Nanobody design against an Actinomycetota DNA-binding protein

Target sequence: MSLKPIDPEIMELAEGEVRLLGGRCGSCGEITFPRRDSCPTCGADGVQPVRLADRGVLWSWTIQRFPPPSPPYLPDGDDFTPFGLGYVELPGEVIVETRLTESDPARLHIGMPMRLTGVEVPAETDSAAITFAFAPEHEEGS

Starting nanobody, numbered sequentially along the chain: EVQLVESGGGVVQPGGSLRLSCVASRIILRLKDTAWYRQTPGNQRDWLATIFIGGAILYADSVKGRFTVSRDNAKNTVYLQMNSLRPEDTALYYCRDNTNGYWGQGTLVTVSS

Computed backbone of the complex, before any changes:
Amino acid sequence: MSLKPIDPEIMELAEGEVRLLGGRCGSCGEITFPRRDSCPTCGADGVQPVRLADRGVLWSWTIQRFPPPSPPYLPDGDDFTPFGLGYVELPGEVIVETRLTESDPARLHIGMPMRLTGVEVPAETDSAAITFAFAPEHEEGS
Amino acid sequence: EVQLVESGGGVVQPGGSLRLSCVASRIILRLKDTAWYRQTPGNQRDWLATIFIGGAILYADSVKGRFTVSRDNAKNTVYLQMNSLRPEDTALYYCRDNTNGYWGQGTLVTVSS
């Protein structure tokens, strides 16, 4: 497999599908993403890896319309493409901060069904990597 | 009811090429995450490749470098370009709409001398 997950601690690629890796506390049952070594709610150390749901609902969103302000700003790359950012609530689990594949505000609304997918991003080597994103599960108007 | 239709299968000699198409019916308005599988009699379907809605593509090691996936959104079609075909590539080839879980009926590829 030539493409690797951007962070194998928080996601995996299995048979061409993306899975998120969270944590479940063995003591209190709290689910977290990313997984942590100890439970942030009760402090227990018995946090076990768990694959999270691959569907949820859009809890909030925004559109990143500008490149990050960063002096000095290098002028050799002006090809910024706006992208969606948001939070997707995985039912009974956790709210995940995520990139969205939809960037048109007219096609986004709170509560809409969302499905986990992968997007290619640059890696520090000559290869690319896959990070996770959520996409609308159904078509929203034309 | 058939949601996906594969085509482009046939008989080809070793070393040859074929291009398969996976066309979604109008009920599937736009293909999103889409995968290719193949199956020989008596075996489970083997995953070959996935193209994500954003365009990233993953390949199984067994076909990397020989098979290429592409998408044409205007035709609601995903393609599998198969090069350097070998007799062990003989199989029924399926596409799958990973978003909705739909499978096509398959297209047969036979590689024989």

All structures and binding effects here were computed, and none was tested in an assay.

The first mutant was G54L in CDR2, where the glycine had made no lasting target contact. Predicted affinity increased, and this mutant became the current lead. Leu54 lay against the target's Thr101 and Val119, probably burying surface that glycine had left uncovered.

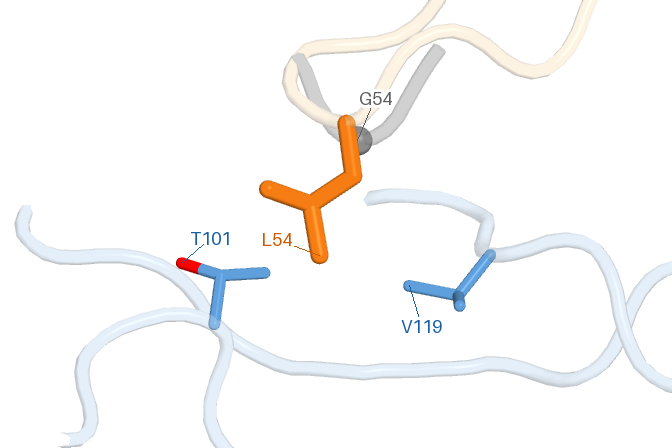
G54L with target Thr101 and Val119; close-ups show old side chains gray, new ones orange and target residues blue. Here and below, any dashes link polar atoms that lie close in one sampled model; the description keeps to bonds found in a majority of the models.

L31Y replaced a CDR1 leucine with no stable partner. Predicted affinity was essentially unchanged, so the lead stayed. Tyr31 touched target His138 and made a backbone hydrogen bond to Arg115, but neighboring binder residues lost contacts with Pro136 and Glu139, perhaps cancelling the gain.

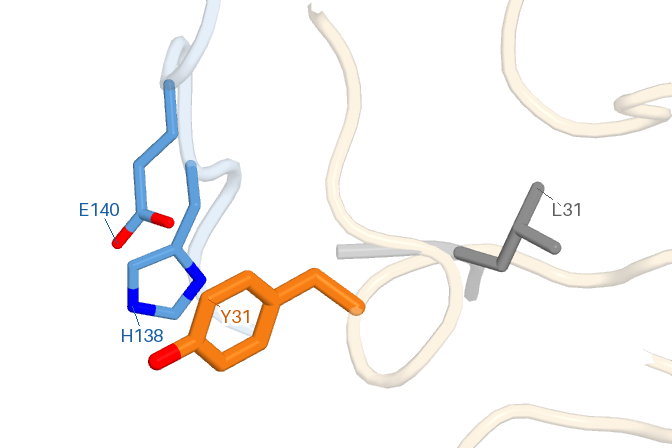
L31Y with target His138 and Glu140, the old binder overlaid on the new pose.

In CDR3, R96K altered an arginine paired with target Glu17. The replacement was predicted to be tolerated but was not kept. Lysine preserved the salt bridge, suggesting that either positive side chain could serve.

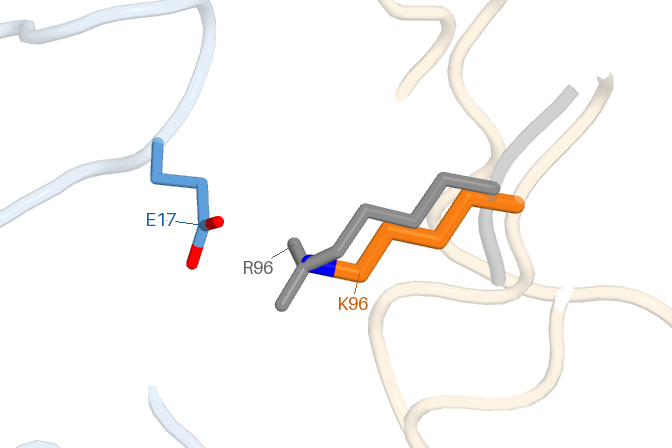
R96K with target Glu17.

A56L replaced a CDR2 alanine resting against target Glu120. It was expected to reduce affinity sharply and was dropped. Leu56 also reached target Leu3, Val119 and Ile130, while the binder lost contacts with Gly16 and Ser2. The extra bulk may have disturbed the surrounding fit.

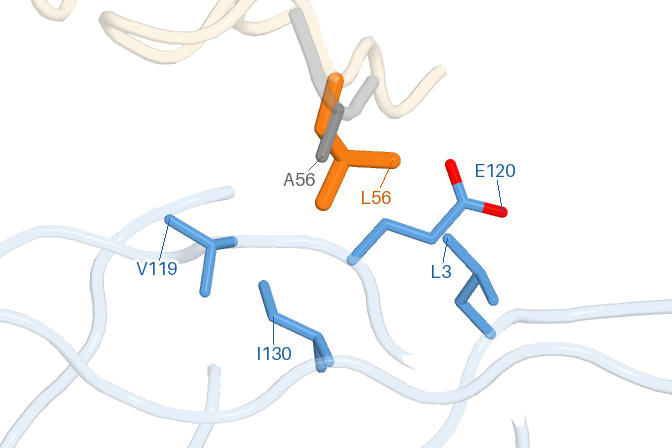
A56L with target Leu3, Val119, Glu120 and Ile130.

D33G removed a CDR1 aspartate that formed a salt bridge with target Arg115 and a hydrogen bond with Thr117. This was predicted to be severely damaging and was discarded. The mutant could not be placed reliably on the target, which suggested that Asp33 was an anchor.

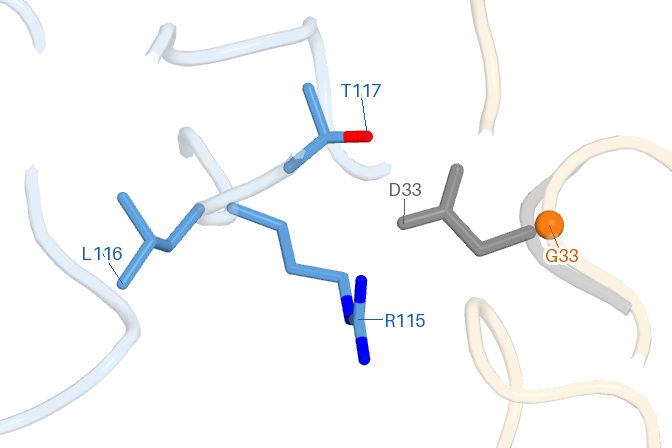
D33G overlaid on the earlier pose, with target Arg115, Leu116 and Thr117.

L54V shortened the side chain touching target Thr101 and Val119. Predicted affinity held steady, and leucine stayed. Valine reached both residues, so a smaller hydrophobic group apparently sufficed.

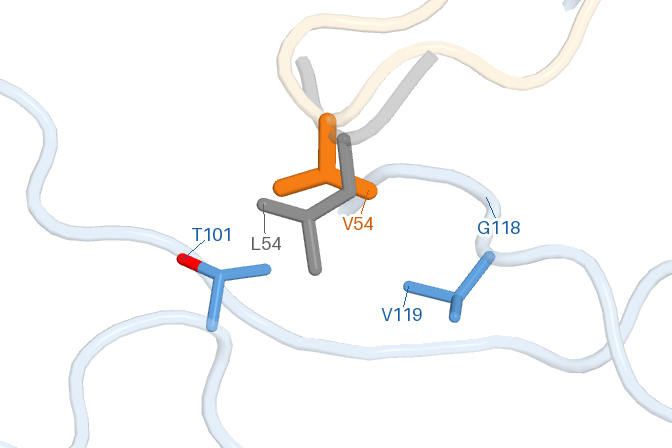
L54V with target Thr101, Gly118 and Val119.

The next mutant combined L31Y, K32R and T99D. Leu31 had no stable partner, while Lys32 hydrogen-bonded to the backbone of target Pro136 and Glu137 and paired with Glu139. Thr99 in CDR3 touched Arg115 and made a backbone hydrogen bond to Arg55.

The combination was predicted to strengthen binding and became the current lead. Tyr31 again met Arg115 and His138, Arg32 bonded to the backbone of His138 and Glu139, and Asp99 added a salt bridge to Arg115. Binder Val2 and Arg26 also picked up the target's tail at Glu140 and Gly141. The added charge pair plausibly helped, although neither K32R nor T99D was tried alone.

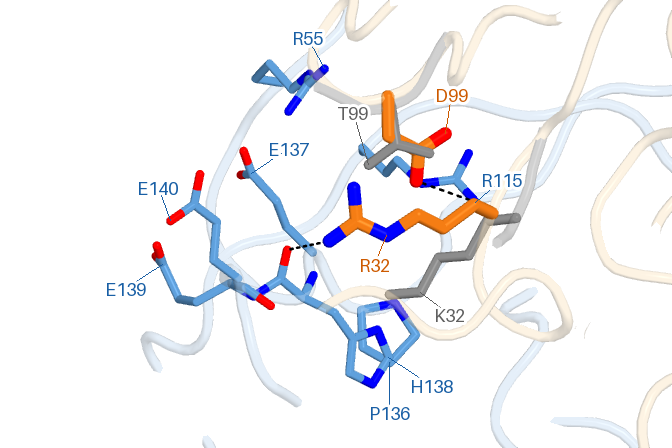
K32R and T99D with target Arg55, Arg115 and Pro136 through Glu140.

I53V trimmed a CDR2 isoleucine lying against target Thr101 and Thr117. It was expected to enhance affinity and was carried into the lead. Valine kept both contacts, while binder Trp47 and Tyr59 gained contacts with target Met1 and Ser2, respectively. The smaller side chain may have let the loop settle better.

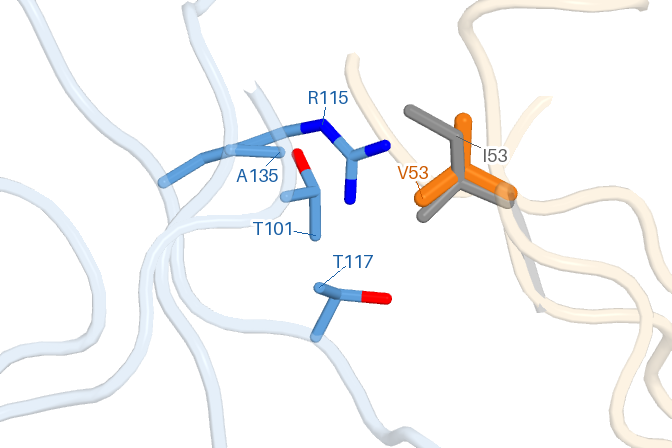
I53V with target Thr101, Arg115, Thr117 and Ala135.

V53I, L54G and N100D came together. Val53 had touched target Thr101 and Thr117, Leu54 had touched Thr101, and Asn100 in CDR3 had only grazed Arg55 and His138. Predicted affinity decreased, and the lead stayed. Ile53 met Arg115 and Thr117, Gly54 lost contact, and Asp100 paired with Arg55 but sat near the like-charged Glu140. Undoing two earlier gains probably contributed, leaving the effect of Asp100 unclear.

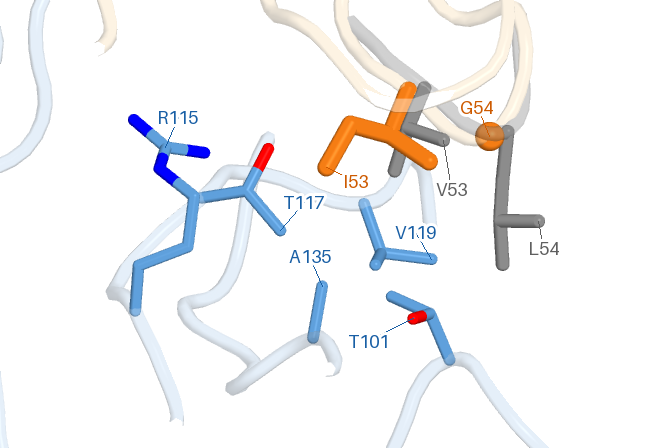
V53I and L54G with target Thr101, Arg115, Thr117, Val119 and Ala135.

L54T put a polar residue where leucine met target Thr101. The replacement was predicted to be neutral and was not adopted. Thr54 touched Val119 and hydrogen-bonded to the backbone of Gly118, which may have compensated for the smaller hydrophobic surface.

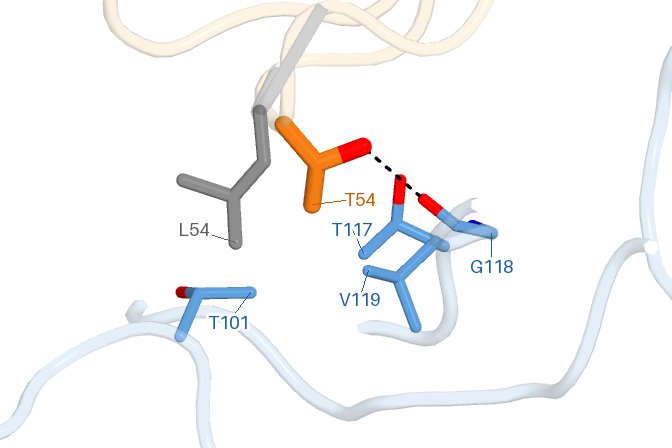
L54T with target Thr101, Thr117, Gly118 and Val119.

Another mutant carried L58F, Y59A and D99V. In CDR2, Leu58 had contacted target Leu3, Leu13, Gly16 and Ile130, and Tyr59 had lain along Ser2 with backbone hydrogen bonds. Asp99 had engaged Arg55 and Arg115. The set was predicted to weaken binding greatly and was rejected. Phe58 missed Ile130, Ala59 let go of Ser2, and Val99 could not form the Arg115 salt bridge. Any of these losses could have contributed.

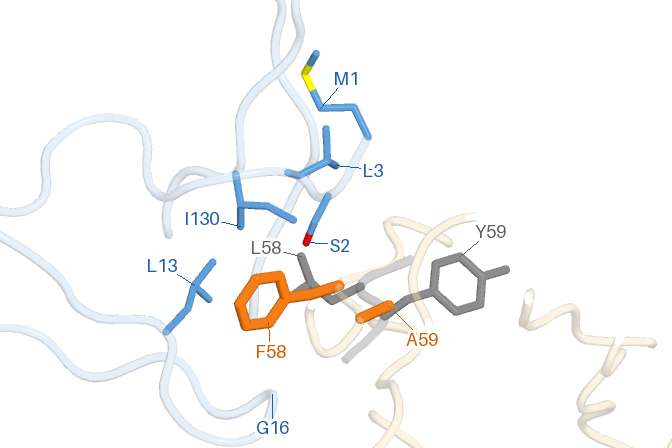
L58F and Y59A with target Met1, Ser2, Leu3, Leu13, Gly16 and Ile130.

T50S, V53M and Y59V all fell in CDR2. Thr50 had touched and hydrogen-bonded to target Gly16, Val53 had met Thr101 and Thr117, and Tyr59 had held Ser2. Together they were expected to hurt affinity and were not kept. Ser50 preserved its contacts, Met53 traded Thr117 for Ala135, and Val59 kept the hydrogen bonds but lost the packing. Poorer fit at 53 or 59 was a possible cause.

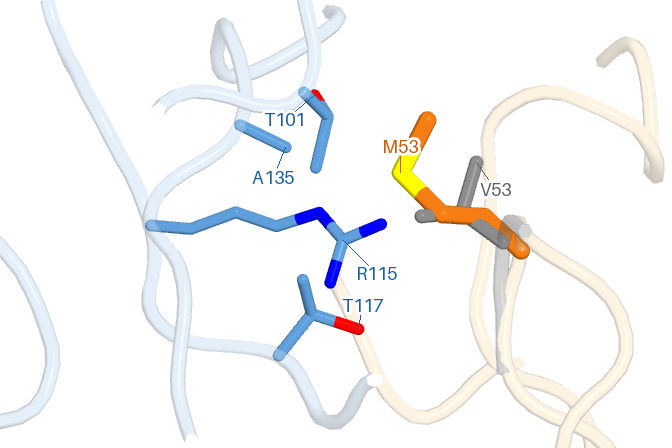
V53M with target Thr101, Arg115, Thr117 and Ala135.

Y31T, F52Y and N98Y spanned all three loops. Tyr31 had engaged target Arg115 and His138, Phe52 had covered Val18 and Gly118, and Asn98 had brushed Gly16, Glu17 and Arg55. Predicted affinity fell, leaving the lead in place. Thr31 touched Glu139, while Tyr52 and Tyr98 bonded to the backbone of Gly16 and Glu15, respectively. However, the pose shifted, bringing binder Arg32 near the like-charged Arg115 and breaking contacts with the tail, which may have outweighed the new bonds.

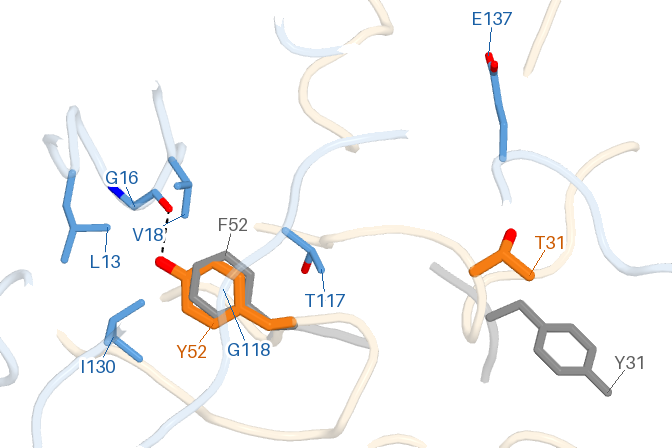
F52Y and Y31T with nearby target residues, including Gly16, Val18, Gly118, Ile130 and Glu137.

Y31H exchanged the ring that lay against target His138, at a position whose backbone bonded to Arg115. It was predicted to be tolerated, without displacing the lead. Histidine kept both interactions, probably explaining the similar result.

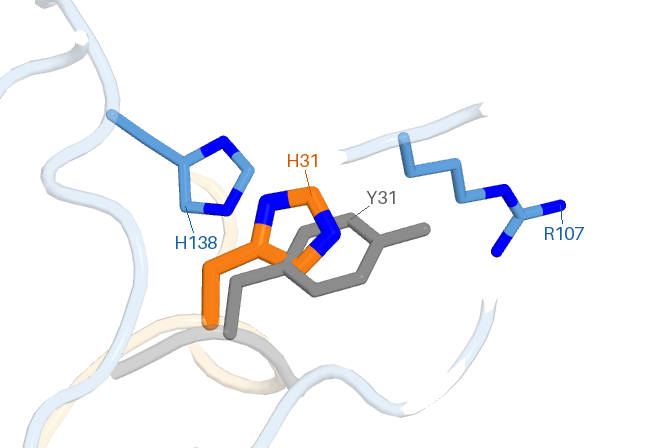
Y31H with target Arg107 and His138.

Y31P, R32L and A56V were tried jointly. Tyr31 had met target Arg115 and His138, Arg32 had bonded to His138 and Glu139, and Ala56 had touched Glu120. Predicted affinity decreased steeply, and the mutant was dropped. Pro31 and Leu32 made no lasting contacts, while Val56 added Val119 and Ile130. Lost CDR1 hydrogen bonds and crowding at 56 were both plausible causes.

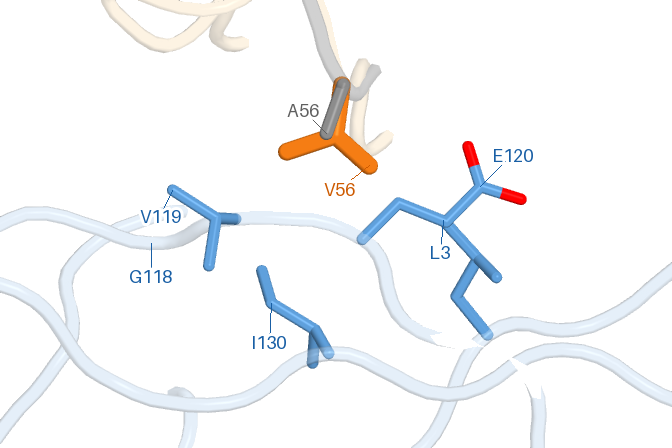
A56V with target Leu3, Gly118, Val119, Glu120 and Ile130.

I27S replaced a CDR1 isoleucine that only skimmed target Glu140, Gly141 and Ser142. It was expected to reduce affinity and was set aside. Ser27 made no stable contact, and binder Val2, Arg26 and Tyr102 lost their hold on the tail. Isoleucine may have supported the loop's shape.

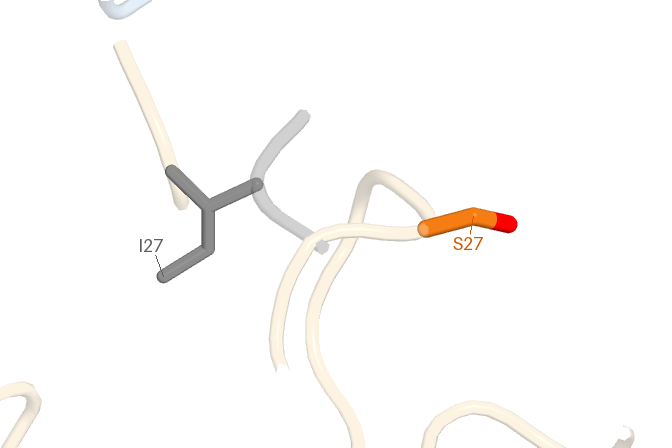
I27S, the old binder overlaid on the new pose, with no target residue near enough to draw.

L54F put an aromatic ring where leucine touched target Thr101. This was predicted to be highly damaging, so leucine remained. Phe54 reached Thr101 and Val119, but binder Trp47 and Tyr59 lost contacts with Met1 and Ser2. The ring was probably too bulky for a site that accepted leucine, valine and threonine.

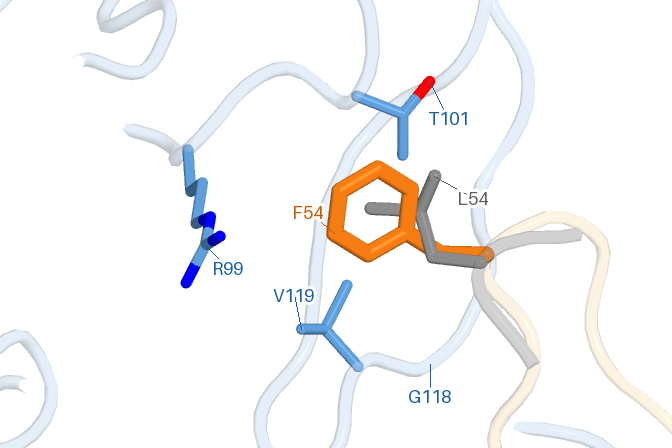
L54F with target Arg99, Thr101, Gly118 and Val119.

A56H enlarged the alanine beside target Glu120. It was predicted to weaken binding substantially and was not kept. His56 added Val119, but binder Thr50 and Leu58 lost Gly16, and Tyr59 lost a hydrogen bond to Ser2. As with leucine, the likely cause was crowding.

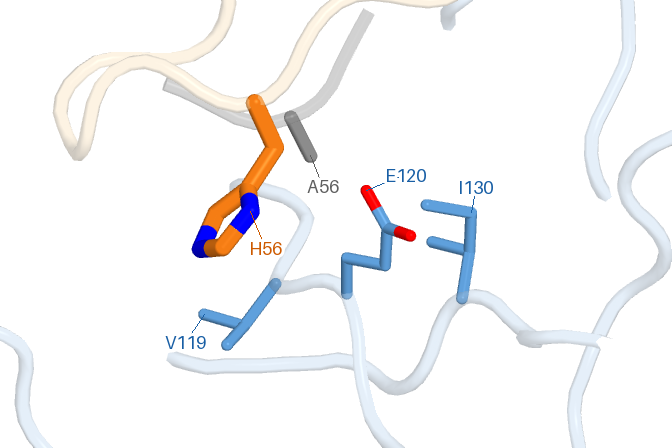
A56H with target Val119, Glu120 and Ile130.

The best design carried L31Y, K32R, I53V, G54L and T99D. Its predicted affinity was far higher than that of the starting nanobody, and its interface was modelled with confidence.

Final sequence: EVQLVESGGGVVQPGGSLRLSCVASRIILRYRDTAWYRQTPGNQRDWLATIFVLGAILYADSVKGRFTVSRDNAKNTVYLQMNSLRPEDTALYYCRDNDNGYWGQGTLVTVSS

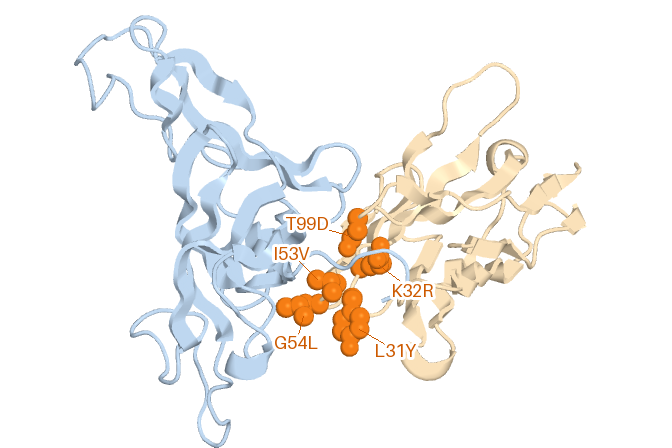
The final complex, with the target pale blue, the binder pale orange and the changed side chains as orange spheres.

The predictions favored acidic binder residues around target Arg115: Asp33 above all, and probably Asp99. Target Glu17 accepted arginine or lysine at binder position 96. The target's tail was held by CDR1, with tyrosine or histidine at 31, hydrogen-bonding Arg32 and, apparently as support, Ile27.

In CDR2, the predictions favored close fit over bulk: valine at 53 against target Thr101 and Thr117, leucine, valine or threonine at 54, and alanine at 56. Binder Trp47, Thr50, Phe52, Leu58 and Tyr59 covered the target's N-terminal region, though none was varied alone. The replacements to avoid were glycine at 33, serine at 27, glycine or phenylalanine at 54, and larger side chains at 56, where added local contacts came with losses elsewhere and much weaker predicted binding.